The target is an SRPBCC family protein from Streptomycetaceae.

Target sequence: MTSSRHTLTRSVVLPAAPADVWSAIGDFHGLGDWHPYVPPSTTDAEDDGIRVFTVEGKVVAREKLLAPVLGVEDHAAYTYTVLDPMLPIADYVATLAVRPHAEGSEVVWSARYESTEEAAAQVEAVFGDGTYGTGLAALQAKFG

Starting nanobody, numbered sequentially along the chain: EVQLVESGGGLVQAGGSLRLSCVASGILDFGSVLAWYRQPPGNERDWVATIWLRRTYYADSVKGRFTVSRDNAKNTLYLQMNSLEPEDTATYYCWDSKREIWGQGTLVTVSS

In silico complex, binder last:
């Protein structure tokens, strides 16, 4: 019954340079260009930092870009929040990042949020495996 | 104003099957996350299965044995439970994210 802070992380190592990987994934509005489960988004009419996802005529997710993290030594990232979340979570903040790795690049997709313990299991399955895991696997196929 | 009513629970032998239904008194939104949770006697509520945008997700403990589905024409969410184990004994609840509502629950008892 009690809500607490949780974290979520998925990662993959890719045999490509960080700049090449970021060129493919670094556009906040371009998630649907590379993620197999995510449709192309539209940009909110009043806030160009919001990406809007629609499936079969229904808005199913809205996400707001927070400040991007400027790259240092081939590190790059952006951070965003989920508006009106469809899962029983609060204060969800996610980061998609690329950093150098000995074998090329490491992509880390992570989040922190508040929820109950039982809801966190749902978040791990739906966002963790379903969104983050699937997207990172697609990058592995693309660059690997 | 919209209510969810679970049914289909009962007593079943280990290895058996049951199908639970969750009927909504109004239209289930396509974009809603619909889920089954369960509360074993004397324990915390656990997430079981979710259906969202035609994709399904399962807790590790039920993968391969349970199947969640929905029938939009009947405003009904289903949980097909196969190969039941005594550890599956619990009250099962359905949940609709858009309305943030729960059903009243249906008891499943799996005897060894």
């Amino acid at each position: 019954m009690t809500s607490s802070r949780h974290t979520l992380t998925r990662s993959v190592v890719l045999p490509a340079a960080p700049a090449d990987v970021w060129s493919a994934i670094g556009d906040f509005h371009g998630l649907g260009d590379w993620h197999p489960y995510v449709p192309p988004s539209t940009t909110d009419a009043e806030d160009d930092g919001i990406r809007v996802f629609t499936v079969e005529g229904k808005v199913v997710a809205r996400e707001k870009l927070l400040a991007p993290v400027l790259g240092v030594e081939d590190h790059a990232a952006y951070t965003y929040t989920v508006l009106d979340p469809m899962l029983p979570i609060a204060d969800y903040v996610a980061t998609l990042a690329v950093r150098p790795h000995a074998e090329g690049s490491e992509v880390v997709w992570s989040a922190r949020y508040e929820s109950t313990e039982e809801a966190a299991a749902q978040v791990e399955a739906v966002f963790g495996d379903g969104t983050y895991g699937t997207g990172l696997a697609a990058l592995q196929a693309k660059f690997g | 104003e919209v209510q969810l009513v679970e049914s289909g629970g009962g007593l079943v032998q280990a290895g058996g099957s049951l199908r639970l239904s969750c009927v909504a008194s109004g239209i289930l939104d396509f974009g809603s996350v619909l889920a089954w949770y369960r509360q074993p006697p004397g324990n915390e509520r656990d997430w079981v299965a979710t259906i969202w945008l035609r994709r399904t997700y399962y807790a590790d403990s039920v993968k391969g044995r349970f199947t969640v589905s929905r029938d939009n024409a009947k405003n009904t969410l289903y949980l097909q439970m196969n190969s039941l184990e005594p550890e599956d004994t619990a009250t099962y609840y359905c949940w609709d994210s858009k309305r943030e509502i729960w059903g009243q629950g249906t008891l499943v008892t799996v005897s060894s």

All structures and binding effects here are model predictions, and experiments might show something different.

The first trial combined S32→G + L53→F + Y57→D, and predicted binding was greatly reduced. In the starting design, S32 in CDR1 grazed the target's M86, while in CDR2 L53 rested against the target's V60 and Y57 covered its A125 and V126. The variant could not be placed on the target with confidence. Putting a charged aspartate against a nonpolar helix surface may have been costly, but the three changes could not be judged separately.

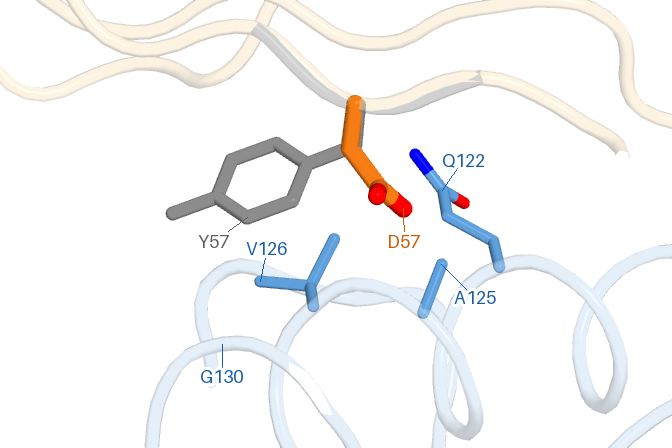
Y57→D laid onto the earlier design's pose near target Q122, A125, V126 and G130, with the old side chain gray, the new one orange and target residues blue. Throughout, dashed lines are the polar contacts of just the one model drawn; some don't hold up in repeat predictions, and the text doesn't count them.

Trial 2 made R55→Y in CDR2, and computed binding fell sharply. The tyrosine lay against the target's Y37, as the arginine had. Nearby, however, the binder's R54 lost its salt bridge with target E56, and its W52 exchanged target V126 for M86. A rigid ring may have kept the local contact at the price of disturbing the loop.

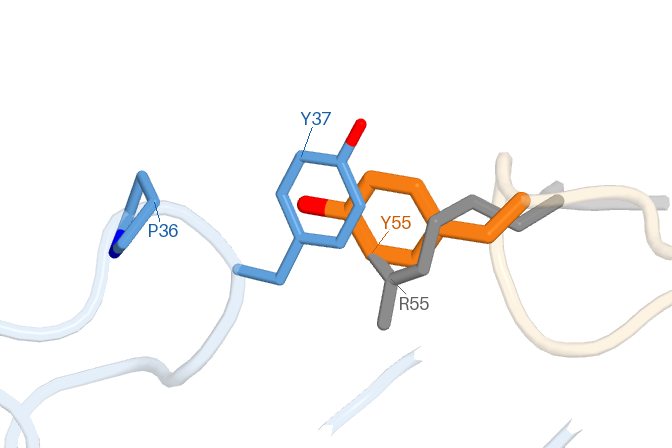
R55→Y with target P36 and Y37.

With R55→V in trial 3, predicted binding was essentially unchanged. Valine made no lasting contact with the target, and the binder's W47 lost touch with target Q122. Meanwhile, the binder's F30 reached target K58 and V60, and its V33 reached Q122. Arginine's contact with target Y37 therefore seemed replaceable, and the starting design remained the current lead.

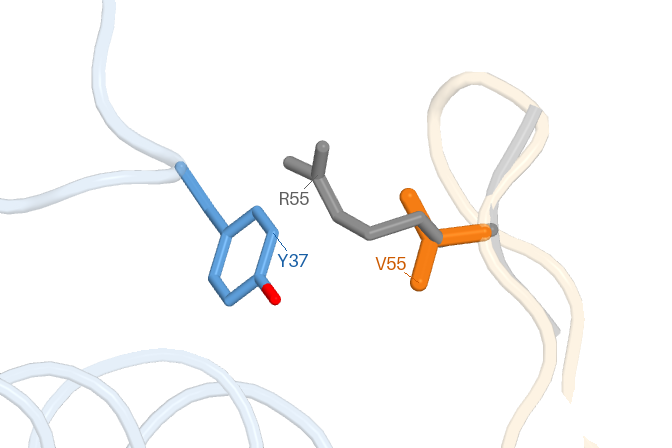
R55→V with target Y37.

In trial 4, D29→T in CDR1 weakened predicted binding. The aspartate had formed a salt bridge with the target's K58, and the neutral threonine found no steady partner. Losing the charge pair was the likely cost.

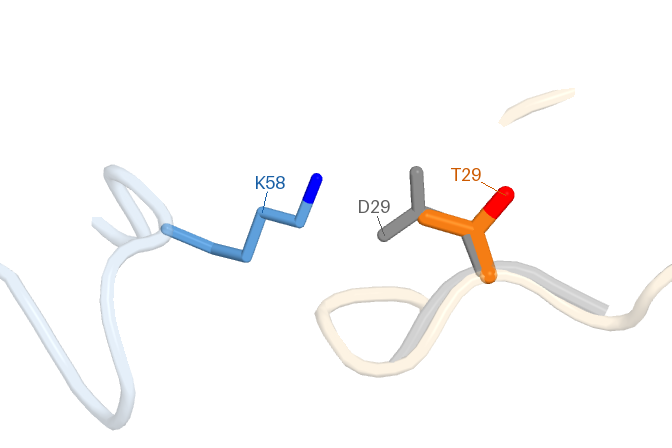
D29→T with target K58.

Trial 5 tested L53→F alone, and it scored below the current lead. Phenylalanine kept the contact with target V60 and added V55, while the binder's W52 gained V60 and its R45 gained target E118. But the binder's F30 lost its place against V55. The larger ring may simply have displaced a useful neighbor, so that the added contacts brought no net benefit.

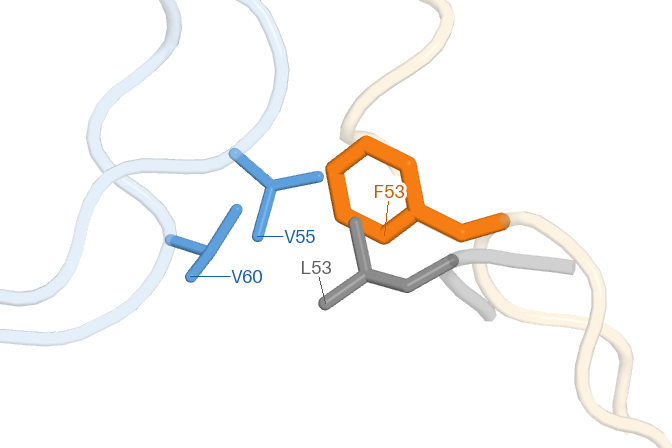
L53→F with target V55 and V60.

Y57→F, in trial 6, improved predicted binding. The ring still lay over the target's A125 and V126, now without a hydroxyl. The binder's R55 gained contact with target G130 and a hydrogen bond to its backbone, although W52 left target V126 and S97 lost a hydrogen bond to the backbone of target M86. A purely nonpolar ring plausibly suited this stretch of helix better. The variant became the current lead.

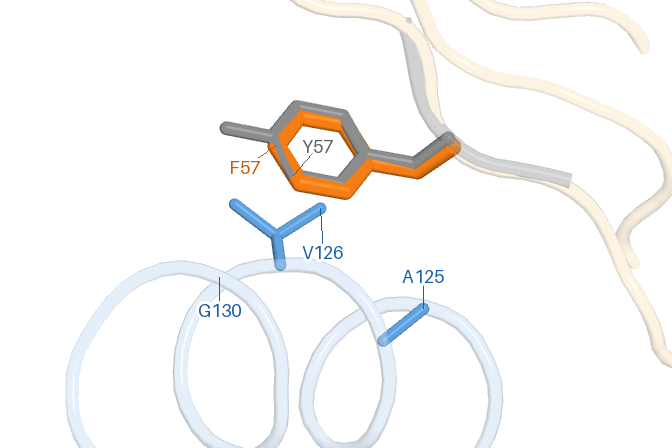
Y57→F with target A125, V126 and G130.

Trial 7 introduced F30→Y + R54→P + R55→N, which was predicted to destabilize the complex considerably. Y30 hydrogen-bonded to target E56 but gave up F30's contact with V55. P54 could not replace R54's salt bridge with E56, and N55 only brushed target Y37, losing the hold on G130. The binder's D29 also separated from target K58, though its W52 gained target V126 and F127. Proline may have strained CDR2 as well, but no single change could be blamed.

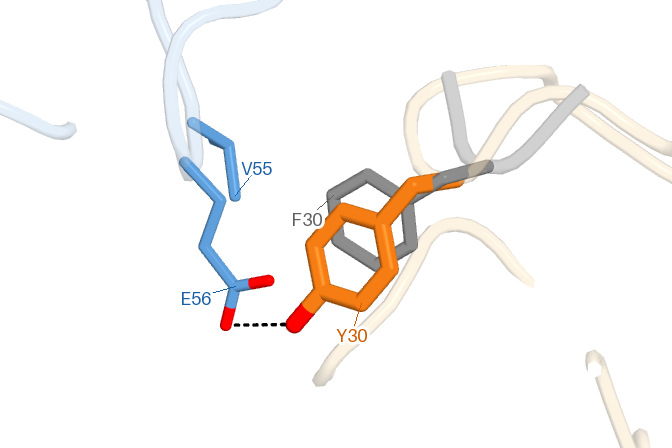
F30→Y with target V55 and E56.

Computed binding went down with D29→N in trial 8. Asparagine is nearly the same shape as aspartate, yet it made no stable contact with target K58, and a new contact between the binder's E44 and target M1 did not compensate. Together with the threonine result, this suggested that the negative charge was what mattered.

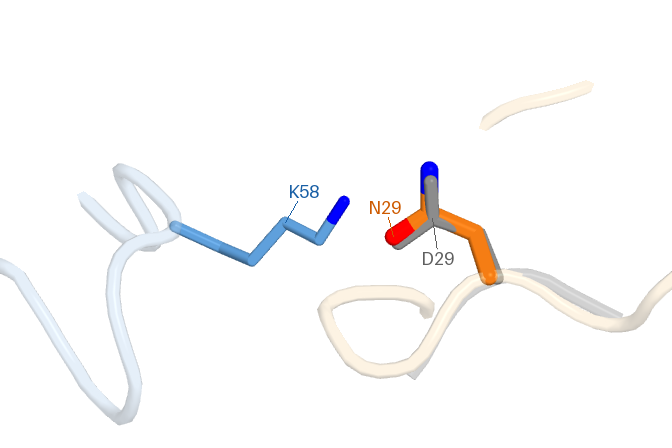
D29→N with target K58.

Trial 9 placed S97→Y in CDR3, and predicted binding was far weaker. The small serine had only skimmed the target's M86, and with tyrosine no reliable binding arrangement emerged. There was probably too little room for a ring beside this target loop.

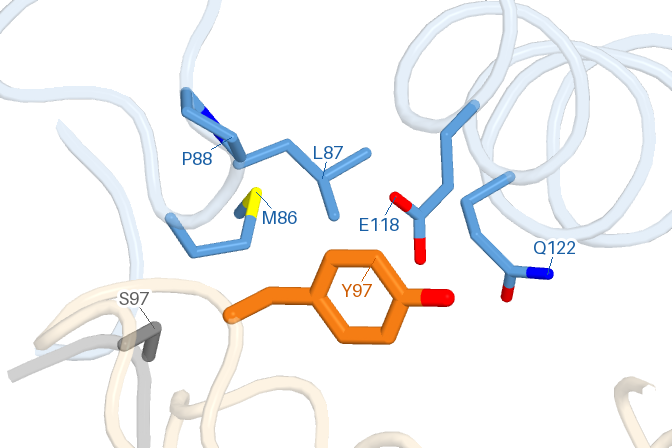
S97→Y with target M86, L87, P88, E118 and Q122.

In trial 10, L53→S scored far below the current lead. Serine lost leucine's contact with target V60 and made only a glancing one with V55. The binder's D29 lost its salt bridge to target K58, although its S97 regained the hydrogen bond to target M86. With both serine and phenylalanine faring worse, position 53 appeared to need a medium-sized hydrophobic side chain against these valines.

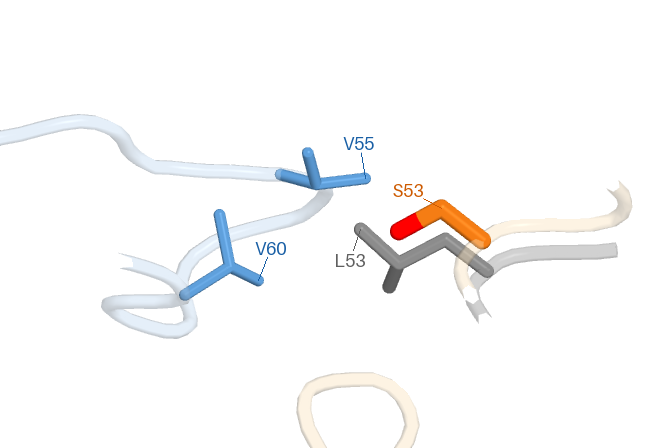
L53→S with target V55 and V60.

Trial 11, F57→V, reduced predicted binding. Valine still touched target A125 but no longer reached V126. Contacts shifted elsewhere too: the binder's V33 picked up V126, its W47 left target Q122, and the salt bridge between its D29 and target K58 broke. Being nonpolar was apparently not enough at position 57, where the breadth of a ring helped to span the helix surface.

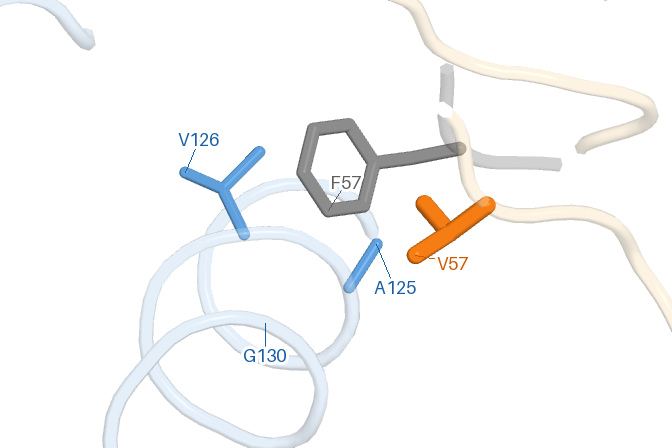
F57→V with target A125, V126 and G130.

Computed binding went up in trial 12 with S97→G. Where serine had lightly touched target M86, glycine lay lightly along M86, L87 and P88. The binder's F30 gained target K58 and V60, and its V33 gained Q122. The improvement came even though the binder's D29 lost its salt bridge, W47 left target A121 and T50 left V126. Removing the side chain may have let CDR3 settle against the target loop, which would also fit the result with tyrosine. G97 joined F57 in the current lead.

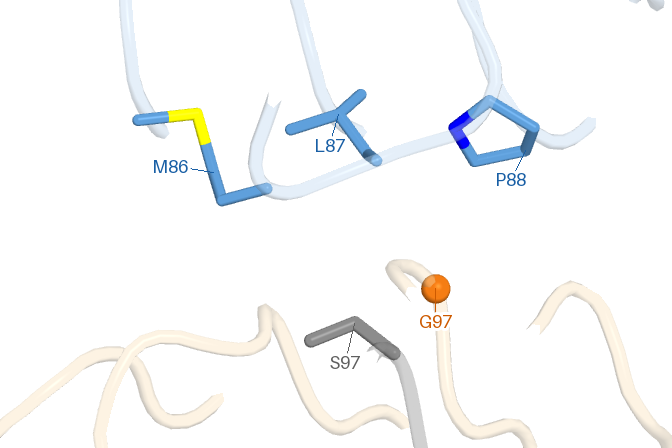
S97→G with target M86, L87 and P88.

Trial 13 made E100→Q in CDR3, and predicted binding was weaker. Glutamine sat against target P88 just as glutamate had, and the only contact lost was between the binder's W95 and target A119. The contacts offered little explanation for the decline.

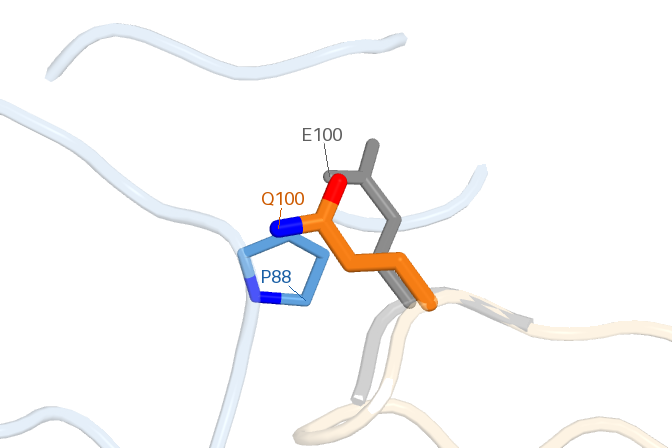
E100→Q with target P88.

Trial 14 combined G31→V + W52→L + E100→Q, and predicted binding was stronger. In CDR1, G31 had hardly reached target V60 and M86, whereas valine nestled against K58 and V60. L52 gave up the tryptophan's contacts with target M86 and V126 and made no steady ones of its own. Q100 left target P88 and hydrogen-bonded to the backbone of P85. Elsewhere, the binder's D29 recovered its salt bridge, R45 met target E118 and W47 returned to A121, while F30 lost V60 and V33 lost Q122 and V126.

Since E100→Q alone had been unfavorable, the gain presumably came from the other changes or from the combination. Valine filling space beside the target strand was one plausible contribution, but it was not isolated. All three changes were carried into the current lead.

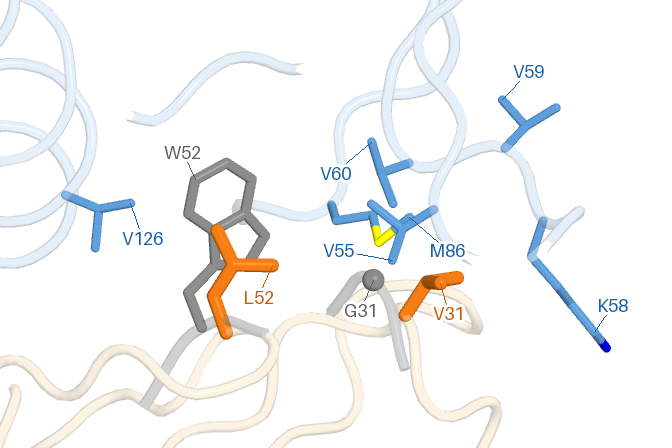
G31→V and W52→L with target V55, K58, V59, V60, M86 and V126.

With F57→W in trial 15, computed binding dropped steeply. Tryptophan kept phenylalanine's contacts with target A125, V126 and G130 and added a hydrogen bond to the A125 backbone, and the binder's R54 paired with target E56. However, the binder's D29 lost target K58, its framework Y37 no longer nestled against Q122, and its R45 left E118. The larger ring may have shifted the whole nanobody, gaining locally while loosening distant contacts.

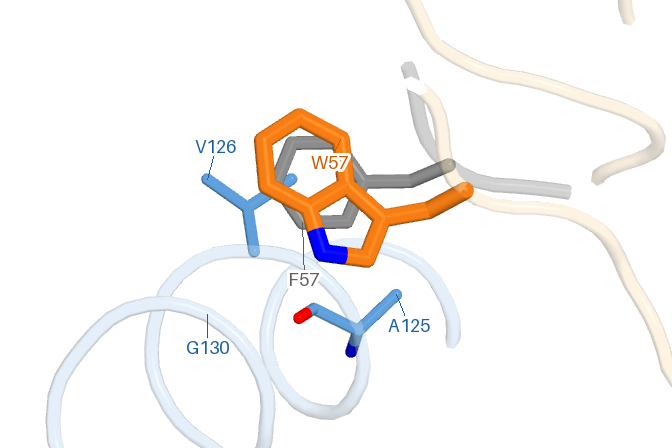
F57→W with target A125, V126 and G130.

Trial 16, V31→F, scored below the current lead. Phenylalanine retained valine's contacts with target K58 and V60 and extended to V55 and E56. At the same time, the binder's F30 lost E56 and K58, and its D29 lost the salt bridge. Much as at position 53, a bigger side chain seemed to compete for surface that its neighbors already used.

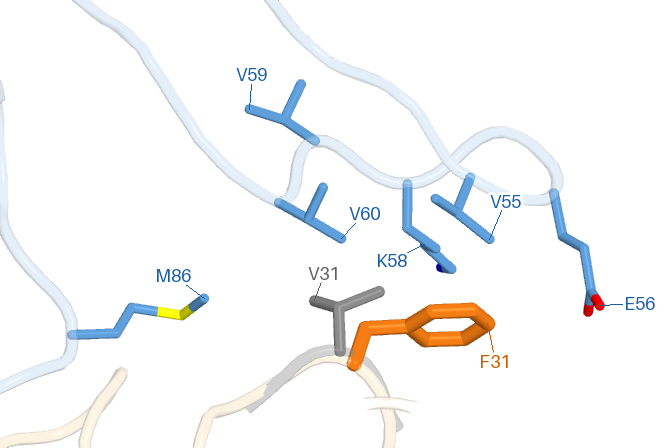
V31→F with target V55, E56, K58, V59, V60 and M86.

In trial 17, T50→I in CDR2 was predicted to destabilize the complex severely. Threonine had hydrogen-bonded to target Q122 while touching V126, and the isoleucine variant could not be confidently positioned. Isoleucine is larger and has no hydroxyl, so it may have both crowded Q122 and deprived it of a polar partner.

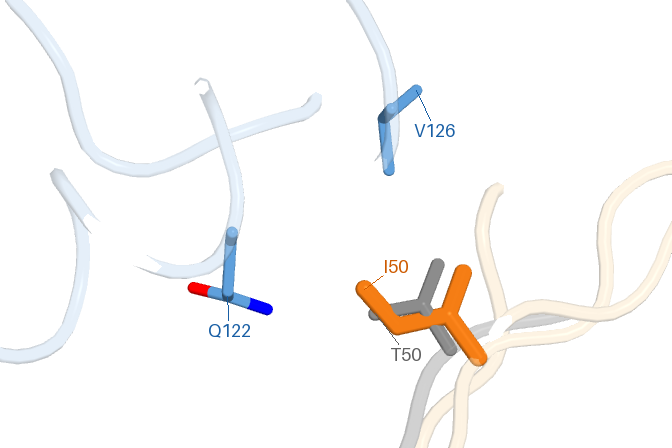
T50→I with target Q122 and V126.

The best design overall came from trial 14 and carried G31→V + W52→L + Y57→F + S97→G + E100→Q. Its predicted binding was far stronger than that of the starting nanobody, and its interface was modelled with confidence.

Final sequence: EVQLVESGGGLVQAGGSLRLSCVASGILDFVSVLAWYRQPPGNERDWVATILLRRTFYADSVKGRFTVSRDNAKNTLYLQMNSLEPEDTATYYCWDGKRQIWGQGTLVTVSS

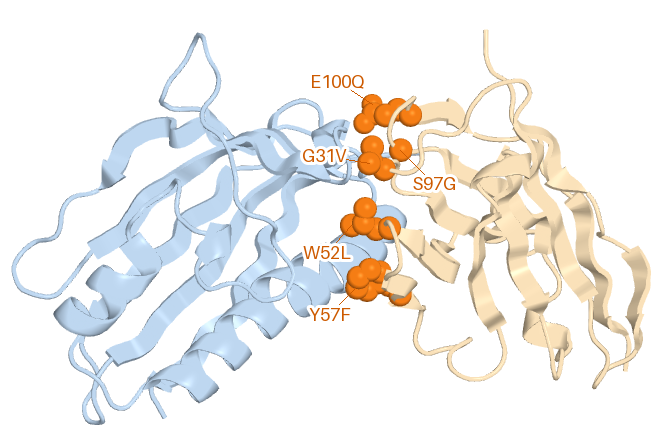
The final complex, with the target pale blue, the binder pale orange and the side chains that differ from the start shown as orange spheres.

Against this target, the predictions favored a binder that engaged three surfaces with closely fitted side chains. On the helical surface from target E118 to G130, they favored phenylalanine at binder position 57 over tyrosine, valine or tryptophan, and the small, polar T50 as a partner for target Q122. The binder's framework residues Y37, R45 and W47 supported this region, and its R55 reached the backbone of target G130.

Along target V55 to V60, the predictions favored a negative charge at binder position 29 facing K58, although the salt bridge could be lost in a design that improved overall. Beside it, F30 and the moderately sized hydrophobic V31 and L53 shared the surface. At the target loop from P85 to P88, they favored glycine at binder position 97, with V33, W95 and K98 providing the surrounding contact. L52 and Q100 were supported only in combination with V31.

The changes to avoid were larger rings at binder positions 31, 53, 57 and 97, tyrosine at 55, shrinking L53 or F57, neutralizing D29, and replacing T50 with isoleucine. Extra contacts at one position repeatedly came with weaker predicted binding when other residues lost theirs, so the predictions favored side chains that filled their own space and left their neighbors in place.